# Interface substitutions in a minibinder against a ChrR-like cupin

The target was a ChrR-like cupin domain-containing protein from Paenibacillaceae.

Target sequence: MENKHVIIPKEKMVWSPGVYENTEMCYLWDDPELERRVFLLKMKPGSVIPMHDHPQREIAMLLEGEMILNETEIMREGDFLTAGLGESHEVTTEKGCVLFLYIDYNVEKKKIVDAL

Starting binder sequence: MDIVKEFLLKIKAGKLGDKEALEVILEFFEKVKEKGKELSREEMEEIAKVLHKVLQKSAYDRSLSKERFEVMDYYFYLMFQLHQ

The two are predicted to dock like this:
């Protein structure tokens, strides 16, 4: 098998409009068969990701700046977050931030099987 | 009529509530899979624009989180394809 590792130099990263207003996303890697995706998310100062549930496993690390979850929980550069089924949060940032995000959609499938 | 054109006309008519729009999107992708439809780049661009609008409009309705995340997964798939 050929070596298939992927390197994306920072200077070749492309930023596109994000799903939420005043956000941008950099699409880094996906495996659509395993339903796994990796992005960077940039939130401009004052942006909001509204309260939402997590029907998937979300794994995040704050690369730059600060953000606030549920108006009270501050994450700073280097902090780690994971959220999944039964967890919810709203995210705000006063000064802006950049997050690394890994999303694994298979968590719901496993929990459905376990409930049968 | 082509299932993509039918879908785009239905969504762009602007008569669907947020939940109904998300459900129509999910039904559309089930039809794409069922029929083995291969989407052209132009179709993927148009579909992605529509999904983006629906996702932005529904962003503040927490009761739609499940449907929204399913639609977001399709949106991200399209965006990864378009960034190739």
């Amino acid at each position: 098998m050929e070596n298939k590792h992927v390197i994306i130099p920072k200077e070749k990263m492309v930023w596109s409009p994000g799903v939420y207003e005043n956000t941008e996303m950099c699409y880094l890697w996906d495996d659509p068969e395993l339903e796994r995706r990796v992005f960077l998310l940039k939130m401009k100062p004052g942006s909001v990701i509204p309260m939402h549930d997590h029907p998937q496993r979300e794994i995040a690390m704050l690369l730059e700046g600060e953000m606030i979850l549920n108006e009270t929980e501050i994450m700073r550069e280097g902090d780690f977050l994971t959220a999944g089924l039964g967890e919810s949060h709203e995210v705000t940032t006063e000064k802006g931030c950049v997050l690394f995000l890994y999303i694994d959609y298979n968590v719901e499938k496993k929990k459905i099987v376990d409930a049968l | 009529m082509d299932i993509v054109k039918e879908f785009l006309l239905k969504i762009k008519a602007g008569k669907l509530g947020d939940k109904e729009a998300l459900e129509v999107i999910l039904e559309f992708f089930e039809k794409v899979k069922e029929k083995g439809k291969e989407l052209s780049r132009e179709e993927m661009e148009e579909i992605a624009k529509v999904l983006h609008k629906v996702l932005q409009k529904s962003a503040y309705d927490r009761s739609l989180s499940k449907e929204r995340f399913e639609v977001m997964d399709y949106y991200f798939y399209l965006m990864f394809q378009l960034h190739q």

All structures and binding effects described here were predicted by computation, and none was measured.

## Step 1. R62I/F69W/D73P

Binder loop residue R62 formed a salt bridge with target D53, hydrogen-bonded to S88 and touched M51. In helix 4, F69 lay against target H52, P55 and Q56, while D73 paired with target R37 and touched Y105.

Predicted binding was much weaker, and the starting design remained the running best. The variant could not be placed reliably. Losing the salt bridges and putting proline in a helix were both plausible causes.

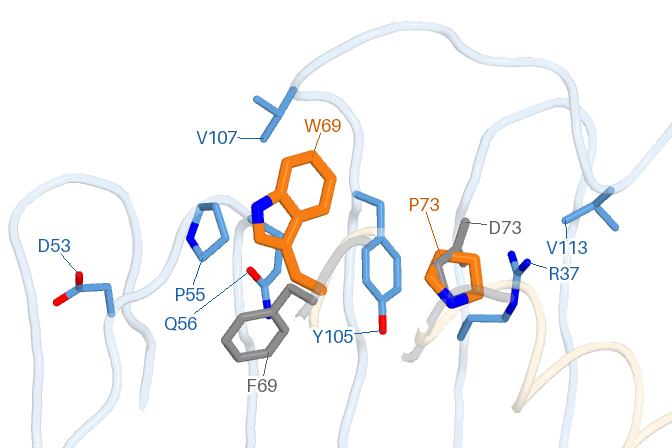
Binder F69W/D73P near target R37, P55, Q56 and Y105, with old side chains gray, new ones orange and target residues blue. In every panel, a dashed line is a polar contact in that particular model; the text goes by what most predictions agree on, which may be fewer bonds.

## Step 2. L55M/F80H

L55, in binder helix 3, touched target V19. F80, in helix 4, rested on target strand residues Y27, L28, W29, D30, R37 and F39.

The variant came out behind in the prediction. M55 still reached target V19, but H80 kept only Y27, suggesting that the smaller, more polar ring covered the strands poorly.

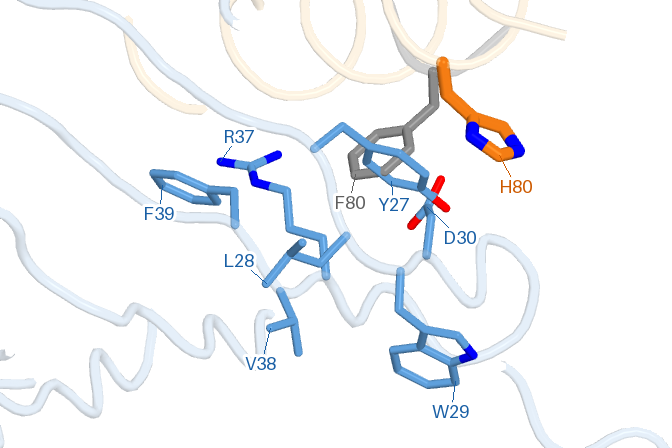
Binder F80H beside target Y27, L28, W29, D30 and R37.

## Step 3. Y60I/F76V

Binder loop residue Y60 contacted target P50, and F76, in helix 4, sat among target V19, M25, Y27, R37 and F39.

The modelled interface deteriorated sharply, leaving no dependable binding geometry. Short, branched side chains probably could not span the space that the rings had filled.

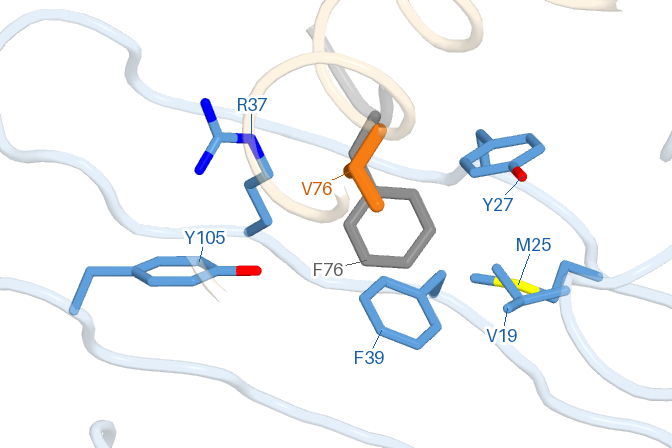
Binder F76V among target V19, M25, Y27, R37 and F39.

## Step 4. R68V/F76Y/M79I

Along binder helix 4, R68 hydrogen-bonded to target Y20, F76 occupied the patch around target Y27 and F39, and M79 touched Y27.

This combination fell far behind in the prediction, and its contacts were uncertain. A buried hydroxyl, or β-branched residues that suit helices poorly, may have contributed.

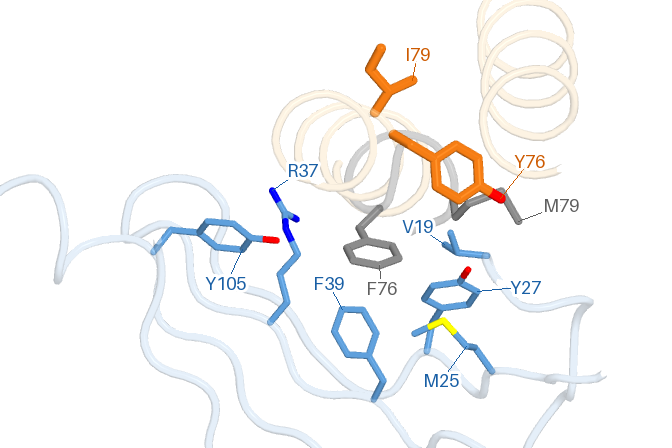
Binder F76Y/M79I, superimposed on the earlier design's pose, near target M25, Y27 and F39.

## Step 5. S65L/Y75N

In binder helix 4, S65 hydrogen-bonded to the backbone of target D53, and Y75 leaned on target V19.

Binding was predicted to be far weaker, with no trustworthy placement. Leucine lacks serine's hydroxyl and asparagine offers little nonpolar surface, so either contact could have suffered.

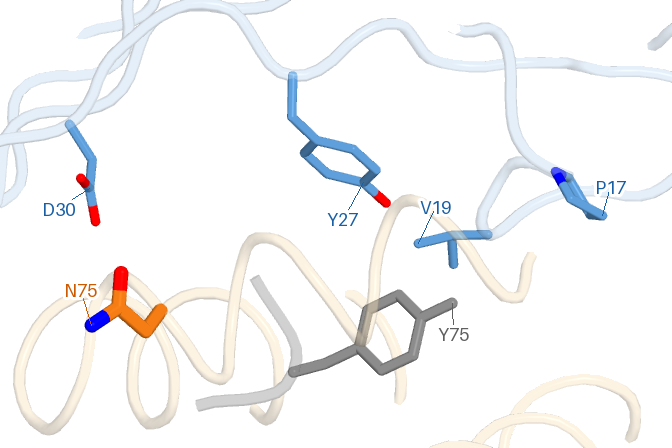
Binder Y75N, overlaid on the earlier design's pose, near target P17 and V19.

## Step 6. L55Q/D73E

Binder L55 made a nonpolar contact with target V19, while D73 formed its salt bridge with target R37.

The modelled interface deteriorated, and the binder's position was unresolved. Glutamate preserved the charge, so its extra length or the new polarity at position 55 may have been responsible.

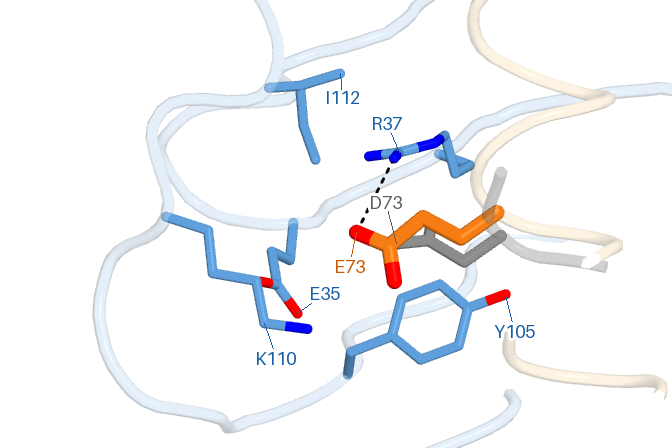
Binder D73E beside target E35, R37 and Y105.

## Step 7. F76L/F80D

Together, binder F76 and F80 covered the target strands around Y27, R37 and F39.

The prediction put this variant far behind and gave no reliable complex. Removing both rings likely reduced packing, and D80 may also have been repelled by target D30.

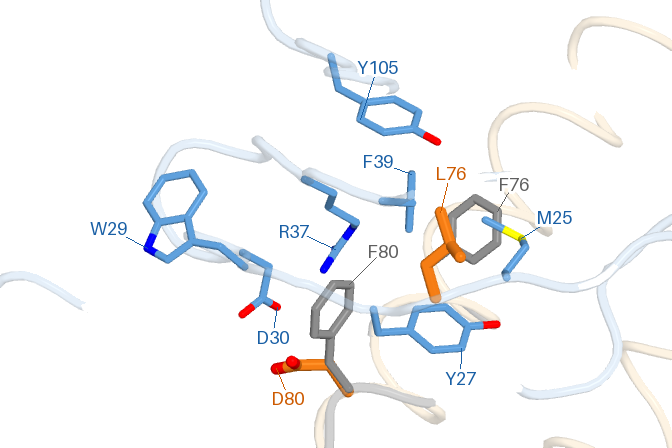
Binder F76L/F80D, superimposed on the earlier design's pose, near target Y27, D30, R37 and F39.

## Step 8. A59V/Y60F/F76W

A59, in binder helix 3, touched target Y20, and neighbouring Y60 touched target P50. F76 faced the target patch around Y27 and F39.

Predicted binding was weaker, so the starting design was still the running best. Without a dependable model, crowding by valine or tryptophan was only a possible explanation.

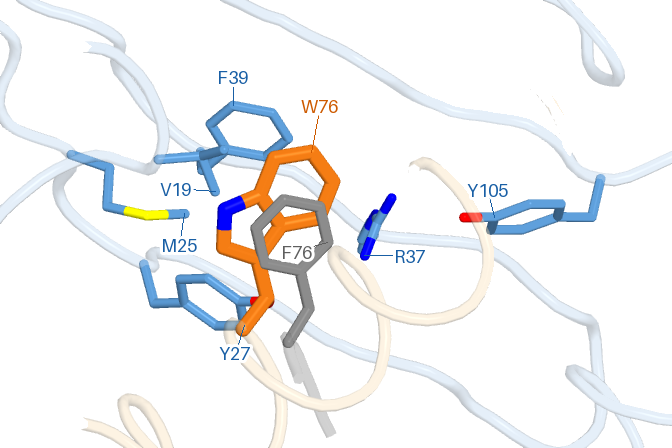
Binder F76W among target V19, M25, Y27, R37 and F39.

## Step 9. F29I/D73N

F29, in binder helix 2, had no persistent target contact. D73 paired with target R37 and lay against Y105.

The modelled interface improved greatly, and this variant became the running best. N73 hydrogen-bonded to target E35 and R37 while keeping Y105. Binder S65 gained a hydrogen bond to target D53, and L55 lost its contact with target V19. An amide can both donate and accept hydrogen bonds, which probably suited the mixed charges better than a carboxylate. I29 made no lasting contact, but an effect through the binder's fold could not be excluded.

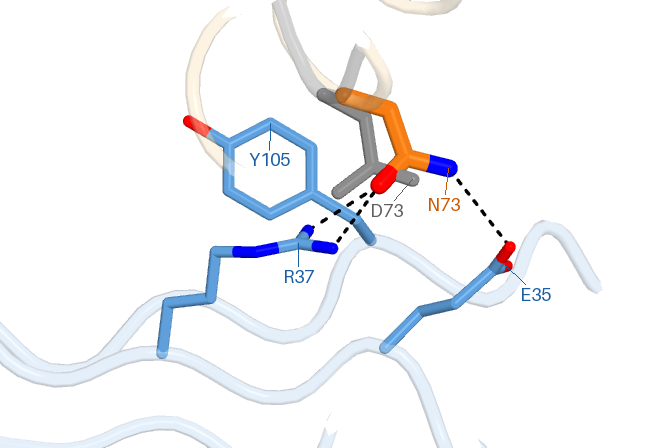
Binder D73N with target E35, R37 and Y105.

## Step 10. E38K/H52N

Binder loop residue E38 did not consistently touch the target. Binder H52, in helix 3, hydrogen-bonded to the backbone of target G18.

The pair came out ahead in the prediction and was carried forward. N52 kept the bond, binder Q56 gained its own to the same residue's backbone, and L55 and Q56 settled against target V19. The smaller amide may have let helix 3 fit this loop better, although the charge reversal could also have helped.

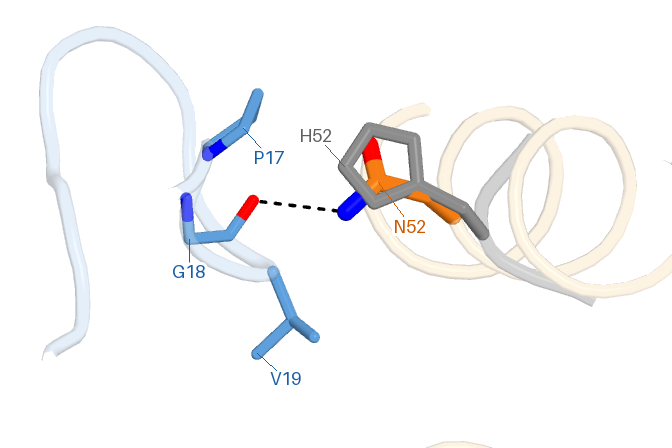
Binder H52N beside target P17, G18 and V19.

## Step 11. F69D/F76H/F80Y

Binder F69 now contacted target P55, Q56 and Y105, while F76 and F80 covered the target strands around Y27.

Predicted binding was weaker than for the running best. D69 lost target Q56, H76 hydrogen-bonded to target Y27 but lost V19, M25 and F39, and Y80 lost target L28, R37 and F39. The added polar bonding apparently did not repay the lost packing.

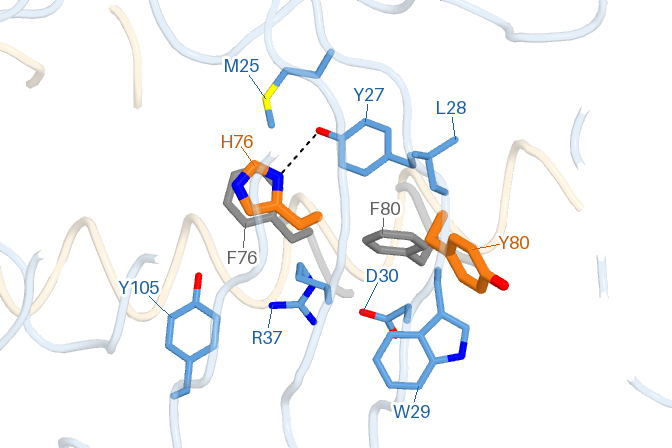
Binder F76H/F80Y near target M25, Y27, W29, D30 and R37.

## Step 12. I47V/F76M/M79Q

I47, in binder helix 3, lacked a stable target contact. F76 touched target V19, M25, Y27, R37 and F39, and M79 touched Y27.

Predicted binding was stronger, making this the running best. M76 retained target Y27, R37 and F39, gave up V19 and M25, and reached Y105. Q79 still met target Y27, and V47 made no regular contact. Binder F69 gained target I103, and M72 gained target V19 and Y105, while F80 lost target F39. Flexible, nonpolar methionine may have let helix 4 settle differently, though its effect was not isolated.

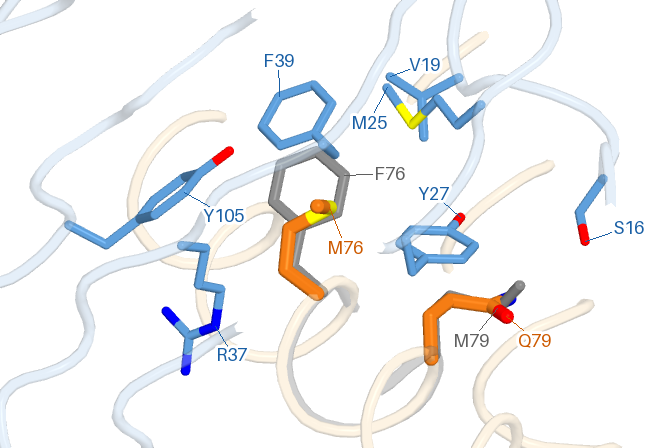
Binder F76M/M79Q near target Y27, R37, F39 and Y105.

## Step 13. Q56I/F80W/Q81M

Binder Q56 hydrogen-bonded to the target G18 backbone and touched V19 and Y20. F80 lay on target Y27 through D30 and R37, whereas adjacent Q81 had no regular partner.

The variant came out behind in the prediction. I56 touched target Y20 and E21 without the hydrogen bond, W80 lost target R37, and M81 found no partner. Either loss could have mattered.

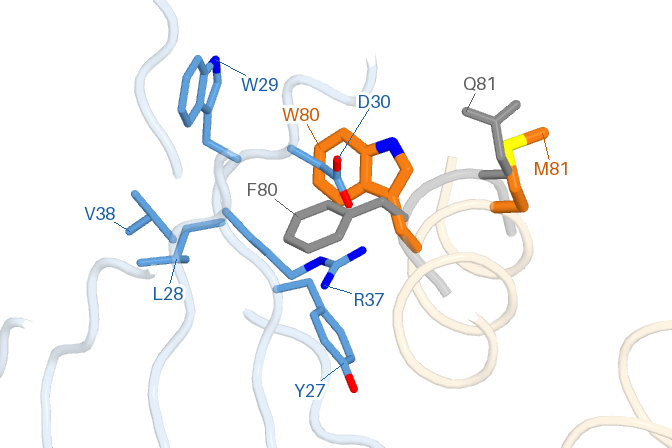
Binder F80W/Q81M with target Y27, W29, D30 and R37.

## Step 14. F80W/H83N

Binder F80 spanned target Y27 through D30 and R37. H83, near the end of helix 4, hydrogen-bonded to target S16 and touched Y27.

The modelled interface deteriorated. N83 kept the bond and exchanged target Y27 for V14. W80 again lacked target R37, and binder M72 lost target Y105, suggesting that the bulky indole shifted the helix.

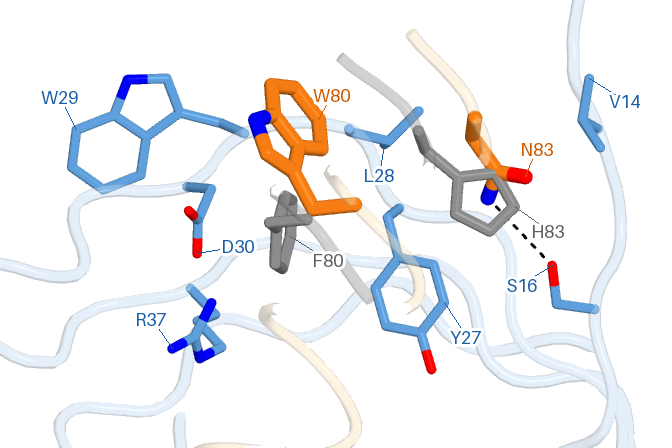
Binder F80W/H83N near target V14, S16, Y27 and R37.

## Step 15. V24Y/M72Q/F80W

V24, in binder helix 2, made no sustained target contact. In helix 4, M72 bridged target V19 and Y105, and F80 covered the strands.

Much weaker binding was predicted. Q72 kept only target V19, W80 missed target R37, binder F69 lost target I103 and V107, and N73 lost its bond to target E35. Y24 did not engage the target. Its bulk, or the polarity of Q72, may have compounded a cost from tryptophan.

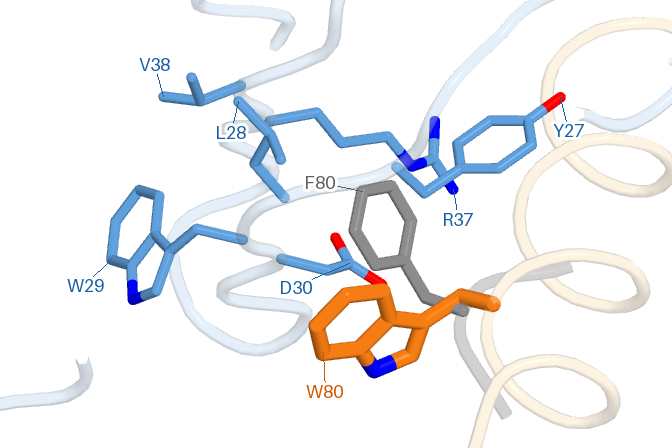
Binder F80W against target Y27, L28, W29, D30 and R37.

## Step 16. S65Q/H83N

Binder S65 hydrogen-bonded to target D53, while H83 bonded to target S16 and rested on Y27.

Predicted binding was essentially unchanged, and the running best was retained. Q65 lay against target H52 and D53 without the hydrogen bond, N83 only grazed target V14, S16 and Y27, and binder M72 lost target V19 and Y105. The contacts did not explain why these losses were tolerated.

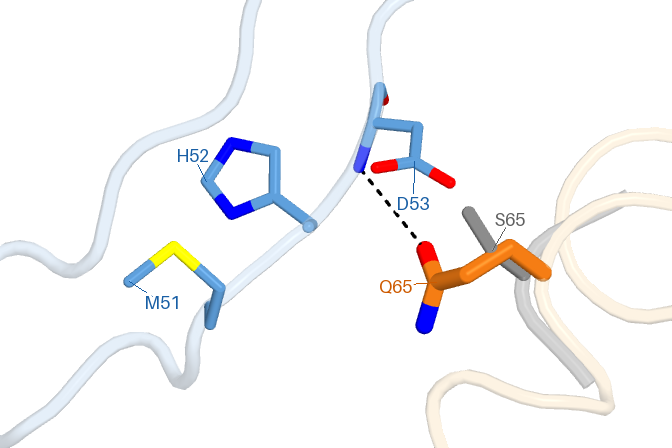
Binder S65Q beside target M51, H52 and D53.

## Final design

The best design overall arose in step 12. It carried F29I/E38K/I47V/H52N/D73N/F76M/M79Q and came out far ahead of the start in the prediction, with a confidently modelled interface.

Final binder sequence: MDIVKEFLLKIKAGKLGDKEALEVILEFIEKVKEKGKKLSREEMEEVAKVLNKVLQKSAYDRSLSKERFEVMNYYMYLQFQLHQ

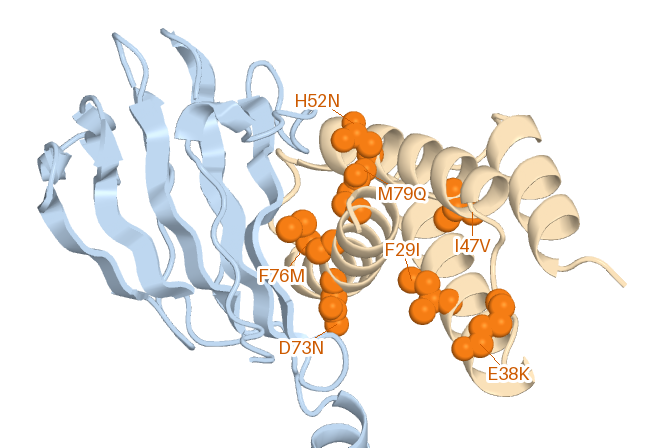
The final complex, with the target pale blue, the binder pale orange and side chains differing from the start as orange spheres.

## What the predictions favored

Substitutions were always made in groups, so preferences at single positions remained inferences. The predictions favored nonpolar packing from binder helix 4, with M76 and F80 over target Y27 and R37, and F69 and M72 against target Y105. Every variant replacing F80 fell behind, as did those with valine, leucine, tyrosine, tryptophan or histidine at position 76.

Neutral amides were favored at polar sites: binder N73 beside target E35 and R37, and N52 and Q56 at the target G18 backbone. The best design also kept binder L55 and Y75 on target V19, A59 and Y60 on target P50, and R62 paired with target D53. Binder positions 65, 79 and 83 appeared to tolerate amides.

The predictions argued against proline or β-branched replacements in helix 4, acidic residues at binder positions 69, 73 and 80, and trading nonpolar coverage for a hydrogen bond. A new bond from binder Y75 to the target P17 backbone, for example, appeared only in variants with weaker predicted binding.